# An antibody Fv against a plant lipid-transfer protein

The starting design is an antibody Fv, a pair of heavy-chain and light-chain variable domains, set against the helices and loops of a non-specific lipid-transfer protein from flowering plants. Every structure and binding outcome here is predicted, not measured.

Target sequence: MKIHPVKGDRRVVVDSISLVDRLGPCINYLRAVGPLSPECCRGVSSLNRAAETTSDRQTACRCLKSANRRIPGLNQGAASSLPGKCNVNIGYPISPSVDCSKVK

Starting design: VH: EVQLVESGAEVKKPGASVKVSCKASGYIDEIDAITWVRQAPGQGLEWMGWIDLIRGRTNYAQRLQGRVTMTTDTSTSTAYMELRSLRSDDTAVYYCARGLKPLLRTLGAGLDPWGQGTLVTVSS VL: DIQMTQSPSSLSASVGDRVTITCRASQSISDNLNWYQQKPGKAPKLLISAASYLDSGVPSRFSGSGSGTDFTLTISSLQPDDFATYYCQQSRALPLTFGQGTKLEIK

Predicted complex (target, then binder):
């Protein structure tokens, strides 16, 4: 069922902007230089909830895969553990090798 | 593995326009944008704007607003920068570079790679 | 706009010297600071992202440090290939802005 926006009819779309808005608080954790914050986990949950369709989830997968390759100093262990540490099942691994076309 | 190849040098008269191309070979991620930076002879680097190669969204430097247009052709992975109403102080090398989209810039990746640069000379 | 001020504007040094170039932002930019090297006739080359993370293939004699408003680029032992102009650049806010450059010349 569809989103009922507060000030008008609009659909939340998963894209690279949504990724930054939701996972920005995770940067220090992803670099293994800071703790996993509640703000970070709220971001992970929010991203997961916003990905309503298969297309949304594939887009989120591609964005996370791209970010994994581009964040300076990224710790792969932290990236891989992030959804589980936040008690969120996103349905695919965060890794540079994931095949996002297989995401359902 | 991404390479950016720009179009050749141009000589223009004041008042004309120039359109520089930047062809990307290799993979451009959904988080990337093509940035344009120019450098006048003997001077530093001036950011001109960004374009999202996939969606075509743009951000321009305020000083150039109204004179610059950035576009894309996704079928050829090419970005374009057009500068209109050229003046002699627009003489510069024009670089394209890959960077993160404007709202993603705090993820910390710098501009890499850069195109080889396109010299645009504006003279009477 | 966030202004970036490099110091010094130019520097003469010998092979083997330790060189430090500084960059100051007009307001806090956290660690959103990049360093580039540029040789005459060439495009800038990314050296360091996020204040301290060396780009792939950059020699380990290069290092960066700082956060907030004050940043440094250090070359621990100058090599002939390091004589170039160096730029810092902030990515915290639009417009992106560069320092005015530091020209490193052979003594």
């Amino acid at each position: 069922m569809k989103i009922h926006p507060v000030k008008g009819d609009r659909r939340v779309v998963v894209d690279s902007i949504s990724l930054v808005d939701r996972l920005g608080p995770c940067i220090n954790y992803l670099r293994a230089v800071g703790p996993l914050s509640p703000e970070c986990c709220r971001g992970v949950s929010s991203l997961n909830r916003a990905a309503e369709t298969t297309s949304d989830r594939q887009t989120a997968c591609r964005c996370l895969k791209s970010a994994n390759r581009r964040i300076p100093g990224l710790n792969q262990g932290a990236a891989s553990s992030l959804p589980g540490k936040c008690n969120v099942n996103i349905g695919y691994p965060i890794s540079p090798s994931v095949d996002c076309s297989k995401v359902k | 593995e991404v390479q950016l190849v720009e179009s050749g040098a141009e000589v223009k008269k004041p008042g004309a326009s120039v359109k520089v191309s930047c062809k990307a070979s290799g993979y451009i991620d959904e988080i990337d944008a093509i940035t344009w930076v120019r450098q006048a002879p003997g001077q530093g680097l001036e950011w001109m704007g960004w374009i999202d190669l996939i969606r075509g969204r743009t951000n321009y430097a305020q000083r150039l607003q109204g004179r610059v247009t950035m576009t894309t052709d996704t079928s050829t992975s090419t970005a374009y920068m057009e500068l209109r109403s050229l003046r002699s102080d627009d003489t510069a090398v024009y670089y394209c570079a890959r960077g993160l989209k404007p709202l993603l810039r705090t993820l910390g990746a710098g501009l890499d790679p850069w195109g080889q640069g396109t010299l645009v000379t504006v003279s009477s | 706009d966030i202004q970036m001020t490099q110091s010094p504007s130019s520097l003469s040094a010998s092979v083997g010297d330790r060189v430090t170039i500084t960059c100051r932002a007009s307001q806090s930019i956290s660690d959103n600071l990049n360093w580039y090297q540029q040789k005459p006739g060439k495009a800038p080359k990314l050296l360091i992202s996020a204040a301290s993370y060396l780009d792939s293939g950059v020699p380990s004699r290069f290092s960066g440090s700082g956060s907030g408003t004050d940043f440094t680029l250090t070359i621990s032992s100058l090599q002939p290939d390091d004589f170039a102009t160096y730029y810092c650049q902030q990515s915290r806010a639009l417009p992106l802005t560069f320092g005015q450059g530091t020209k490193l010349e052979i003594k």

Numbering runs sequentially along each chain, without an antibody numbering scheme. In CDR-H1, heavy-chain Asp29 and Asp32 form salt bridges with target Arg69 and Arg70, respectively. CDR-H3 meets target Ser16, Ile17, Val20 and Ile71. The light chain covers target Pro72, while light-chain Asp31 pairs with target Arg31.

Each candidate is built from, and compared with, the best design so far, called the reference.

## The light-chain edge and CDR-H1

The first candidate, light-chain Y53I, replaces a CDR-L2 tyrosine that rests against target Arg31, Pro72 and Gly73. Think of Y53I as roughly neutral for predicted binding. The pose shifts, and the isoleucine keeps target Pro72 and Gly73 but loses Arg31. A smaller hydrophobic group seems adequate in this setting, and the reference stays.

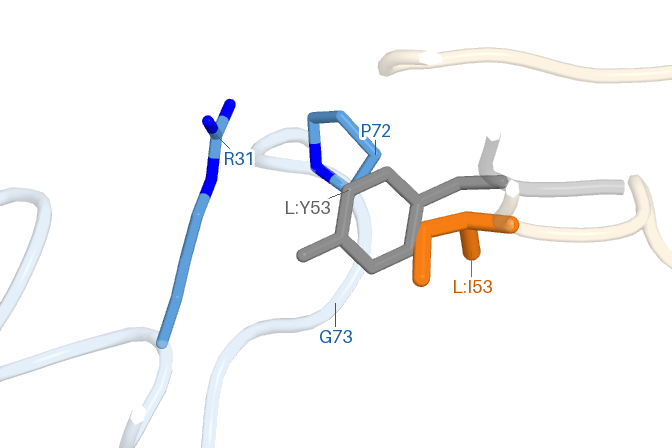
Light-chain Y53I, with the old side chain in gray, the new one in orange, and target Arg31, Pro72 and Gly73 in blue. Each close-up shows one of several predicted models, with close polar atoms joined by dashes; only those that persist from model to model count as bonds in the text.

Heavy-chain E30Y replaces a glutamate that only grazes target Ser16, Thr59, Arg62, Cys63 and Ser66. Basically, E30Y pushes predicted binding downward. The candidate cannot be placed reliably on the target, so any reason is tentative: the ring may be too bulky, or the negative charge near target Arg62 may be missed.

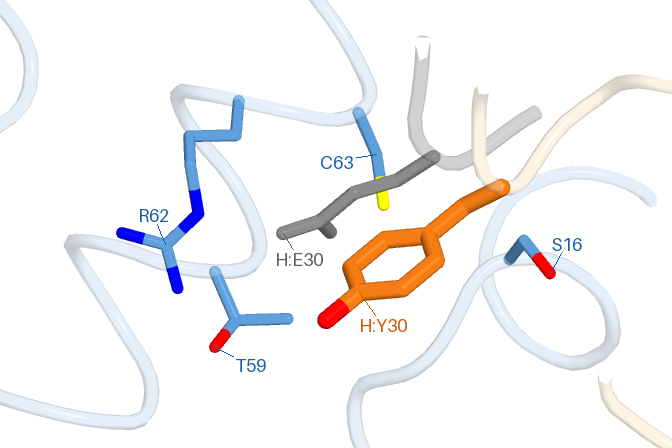
Heavy-chain E30Y beside target Ser16, Thr59, Arg62 and Cys63.

Heavy-chain D29W removes an aspartate that touches target Ser66 and forms a salt bridge with Arg69. The D29W change is about neutral for computed binding and is not kept. In a shifted pose, the tryptophan lies against target Arg62, Cys63 and Ser66. Heavy-chain Glu30 gains hydrogen bonds while heavy-chain Ile31 loses its packing, so gains and losses plausibly cancel.

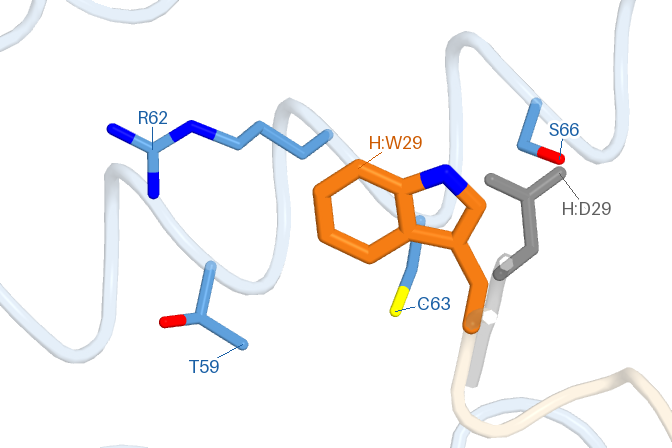
Heavy-chain D29W near target Thr59, Arg62, Cys63 and Ser66, with the old binder laid onto the new pose.

Heavy-chain I31F changes an isoleucine that sits against target Ser66 and Arg70. With I31F introduced, the predicted affinity rises, and this candidate becomes the reference. The pose adjusts, the ring meets target Ser16, Cys63, Ser66 and Ala67, and heavy-chain Glu30 gains a hydrogen bond to the backbone of target Ser16. These small target side chains probably leave a hollow that phenylalanine fills better than isoleucine.

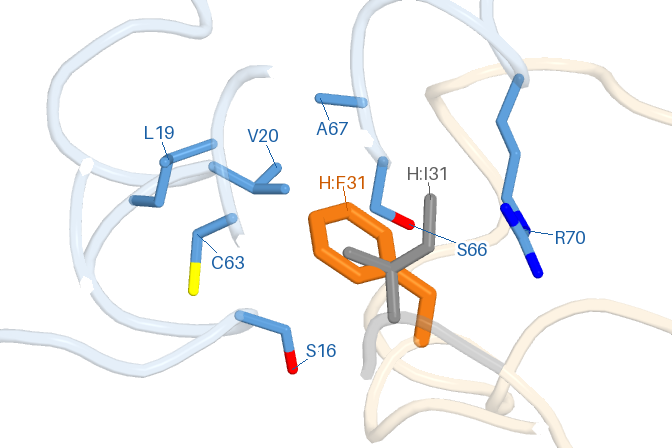
Heavy-chain I31F among target Ser16, Leu19, Val20, Cys63, Ser66, Ala67 and Arg70.

## CDR-H3 and CDR-L2

Next comes heavy-chain L103V + light-chain Y53R. The leucine contacts target Ile17, and the tyrosine covers target Arg31, Pro72 and Gly73. The thing to know about this pair is that it greatly weakens the modelled interaction. No trustworthy pose emerges. An arginine beside target Arg31 could be repelled, but the shorter valine may also contribute.

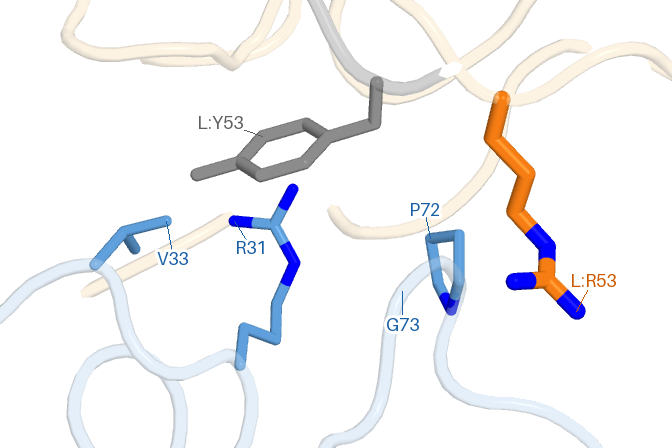
Light-chain Y53R with target Arg31, Val33, Pro72 and Gly73.

Heavy-chain L100P + light-chain Y53D alters the same tyrosine and a leucine that brushes target Arg70. On a quick pass, the pair seems to hurt predicted binding badly. Its placement is too uncertain to read contacts from. Proline may distort CDR-H3, and aspartate gives up the ring's broad surface, but the two effects cannot be separated.

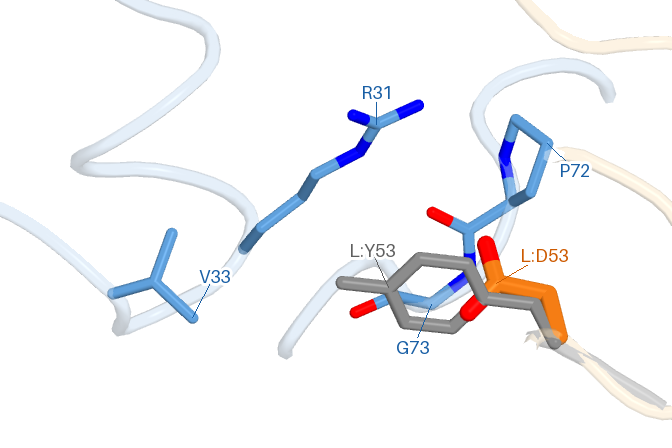
Light-chain Y53D laid onto the earlier design's pose, near target Arg31, Val33, Pro72 and Gly73.

Heavy-chain T106W enlarges a threonine that just reaches target Val20. Think of T106W as a downgrade to predicted binding. The tryptophan contacts target Ile27, Arg31, Ile71 and Pro72, but the pose moves, and heavy-chain Glu30, Phe31 and Leu104 all lose contacts with target Ser16. The new packing apparently does not repay that loss.

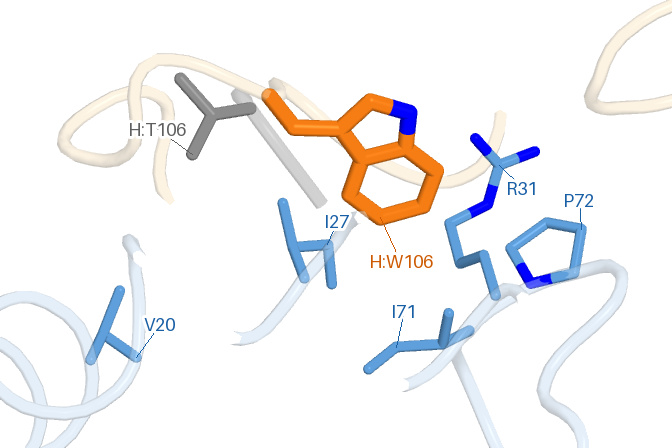
Heavy-chain T106W with target Val20, Ile27, Arg31, Ile71 and Pro72.

Light-chain Y53I returns, now on the reference carrying heavy-chain Phe31, where the tyrosine still meets target Arg31, Pro72 and Gly73. Basically, Y53I pushes computed binding sharply downward here. There is no dependable pose to explain why. Since the starting design tolerates this change, the tyrosine's value probably depends on the rest of the interface.

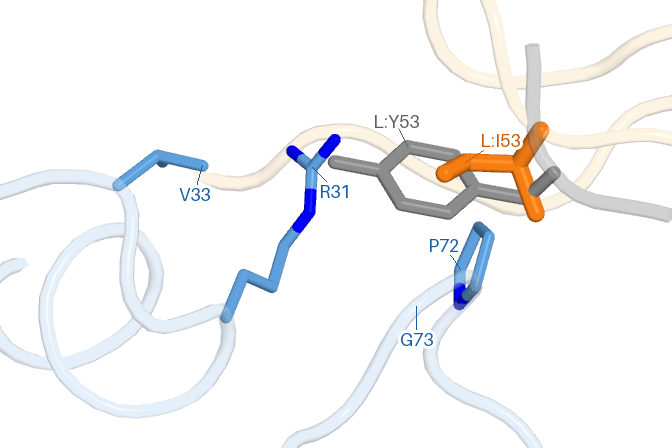
Light-chain Y53I beside target Arg31, Val33, Pro72 and Gly73.

Heavy-chain L103E puts an acid in place of the leucine lying against target Ile17. The L103E change helps predicted binding and joins the reference. The glutamate still touches target Ile17, presumably through its methylene groups. Heavy-chain Leu107 gains contact with target Ala67 and loses a backbone hydrogen bond to target Arg31. No new salt bridge appears, and the contacts do not clearly explain the gain.

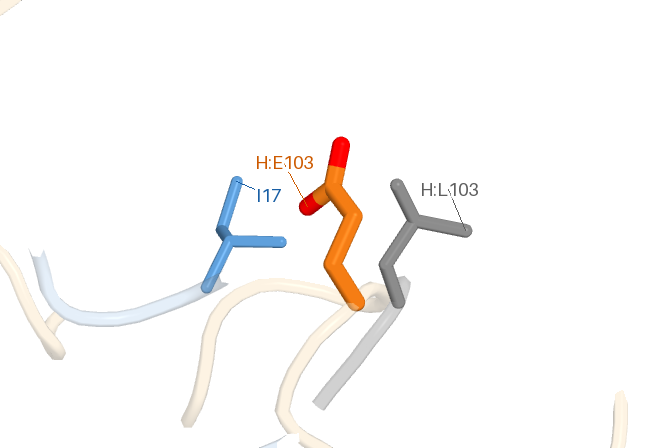
Heavy-chain L103E next to target Ile17.

Heavy-chain G108I + light-chain Y53R replaces a glycine skimming target Arg70 and Pro72, along with the tyrosine over target Arg31, Pro72 and Gly73. With both introduced, the predicted affinity falls steeply. The complex has no reliable arrangement. Crowding at the former glycine and repulsion from target Arg31 are both plausible, though neither is tested alone.

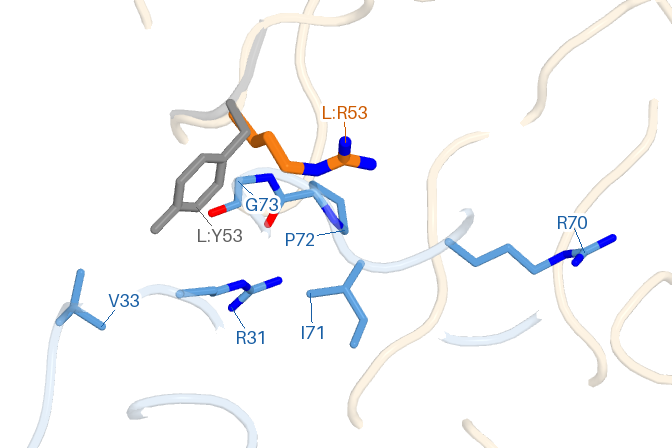
Light-chain Y53R laid onto the earlier design's pose, with target Arg31, Val33, Arg70, Ile71, Pro72 and Gly73.

## The heavy-chain loops around target Ser16 and Val20

Heavy-chain R55G + L104I changes a CDR-H2 arginine that faintly contacts target Met1 and Lys2, and a leucine resting on target Ser16, Ile17 and Val20. The thing to know about R55G + L104I is that it strengthens the predicted interaction, so both changes enter the reference. The glycine makes no lasting contact, the isoleucine keeps the leucine's partners, and heavy-chain Glu30 and Lys101 gain hydrogen bonds to target Ser16. Removing a positive charge near target Lys2 may help, as may the isoleucine's different branching, but neither can take the credit alone.

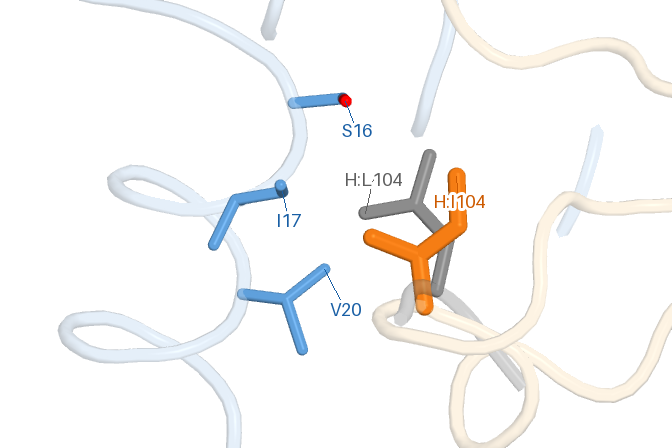
Heavy-chain L104I with target Ser16, Ile17 and Val20.

Heavy-chain F31I restores the starting residue where the ring now touches target Ser16, Cys63, Ser66, Ala67 and Arg70. At a glance, F31I seems to hurt modelled binding severely. The isoleucine reaches only target Ser66 and Arg70. Heavy-chain Glu30 loses its hydrogen bonds to target Ser16 and pairs with target Arg62 instead. This supports the idea that the ring both fills a hollow and positions its neighbor.

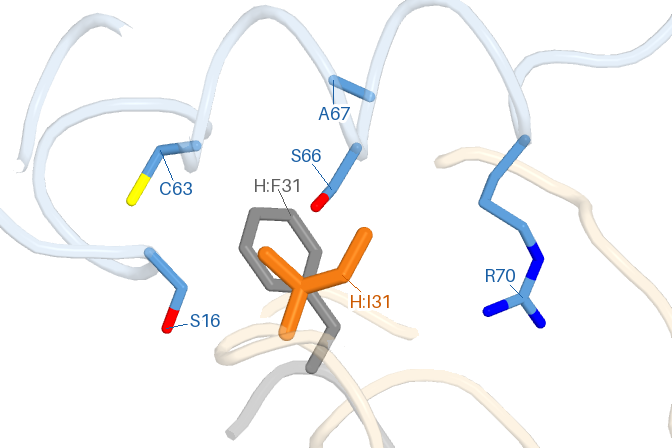
Heavy-chain F31I among target Ser16, Cys63, Ser66, Ala67 and Arg70.

Heavy-chain T106W is tried on the current reference, whose threonine lightly touches target Val20 and Ile27. Think of T106W as a step down in expected binding here too. The ring now lies along target Val20, Leu23, Gly24 and Ile27, while heavy-chain Glu30, Lys101 and Ile104 lose contacts with target Ser16. Disturbance around that serine again looks like the cost.

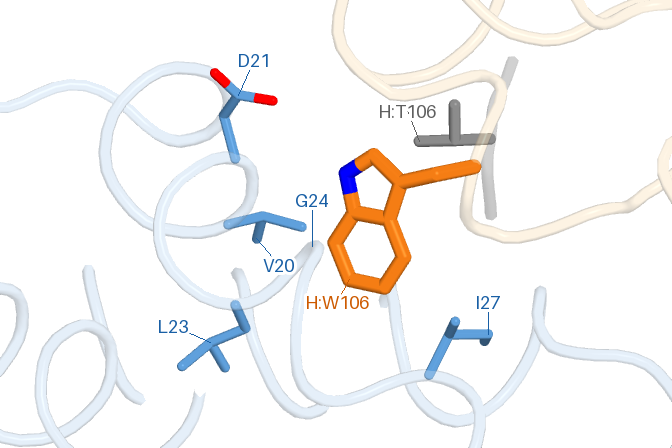
Heavy-chain T106W beside target Val20, Asp21, Leu23, Gly24 and Ile27.

Heavy-chain T106W + light-chain Y53I replaces both the threonine near target Val20 and Ile27 and the tyrosine on target Arg31, Pro72 and Gly73. Basically, the pair pushes predicted binding downward. The tryptophan covers the same stretch as in the previous candidate and adds a hydrogen bond to target Asp21, while the isoleucine keeps only target Pro72 and Gly73. Heavy-chain Glu30 and Lys101 again lose hydrogen bonds to target Ser16, which may outweigh the additions.

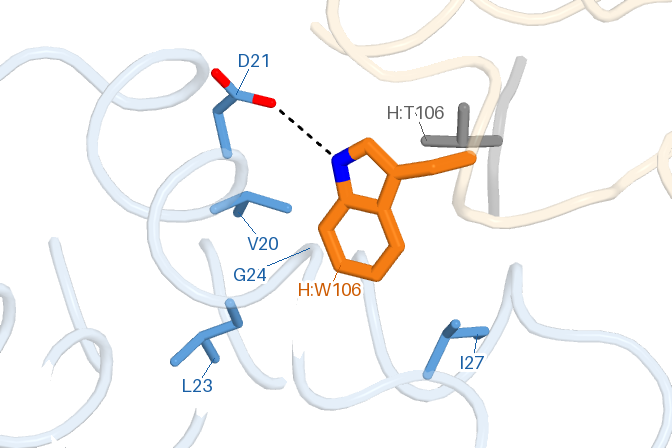
Heavy-chain T106W in the paired candidate, with target Val20, Asp21, Leu23, Gly24 and Ile27.

Heavy-chain K101A trims a lysine that hydrogen-bonds to target Ser16 and leans on Ile17. The K101A change greatly hurts predicted binding. The alanine makes no consistent contact, heavy-chain Glu30 loses its hydrogen bonds to target Ser16, and heavy-chain Phe31 loses target Arg70. The lysine's length and polar tip probably help seat CDR-H1 as well as its own loop.

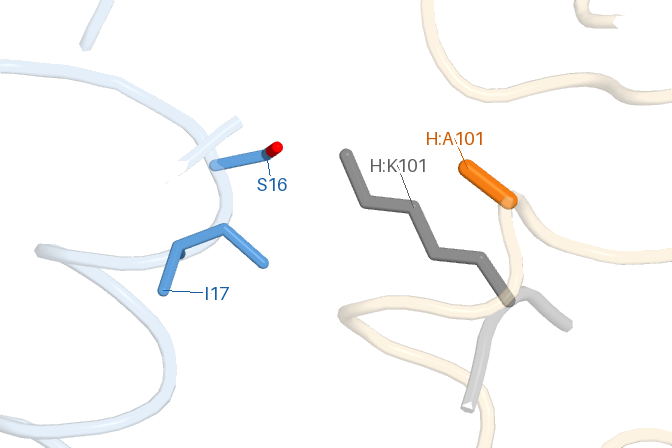
Heavy-chain K101A near target Ser16 and Ile17.

## The whole interface

The best design overall carries heavy-chain I31F + R55G + L103E + L104I, with the light chain unchanged. It is predicted to bind far better than the start, and its interface is modelled with confidence.

Final design: VH: EVQLVESGAEVKKPGASVKVSCKASGYIDEFDAITWVRQAPGQGLEWMGWIDLIGGRTNYAQRLQGRVTMTTDTSTSTAYMELRSLRSDDTAVYYCARGLKPEIRTLGAGLDPWGQGTLVTVSS VL: DIQMTQSPSSLSASVGDRVTITCRASQSISDNLNWYQQKPGKAPKLLISAASYLDSGVPSRFSGSGSGTDFTLTISSLQPDDFATYYCQQSRALPLTFGQGTKLEIK

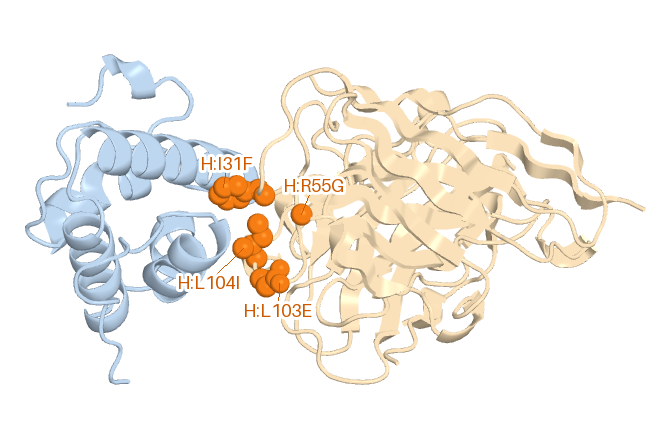
The final complex, with the target in pale blue, the binder in pale orange, and side chains that differ from the start as orange spheres.

The predictions favor an aromatic ring at heavy-chain position 31, set among target Ser16, Cys63, Ser66 and Ala67. They also favor long polar side chains, heavy-chain Glu30 and Lys101, that hydrogen-bond to target Ser16. Aliphatic heavy-chain Ile104 and Leu107 cover target Ile17, Val20 and Ile71 between them, while heavy-chain position 103 does better with glutamate than leucine.

Acids meet the target's arginines: heavy-chain Asp29 and Asp32 pair with target Arg70, and light-chain Asp31 with target Arg31. Tyrosine remains the safest choice at light-chain position 53, over target Pro72.

The predictions argue against shortening heavy-chain Phe31 or Lys101, and against tyrosine at heavy-chain position 30 or tryptophan at 106. Charges at light-chain position 53, and heavy-chain L100P, L103V and G108I, are suspect but appear only in pairs. Above all, they favor preserving the contacts around target Ser16 over adding packing at their expense.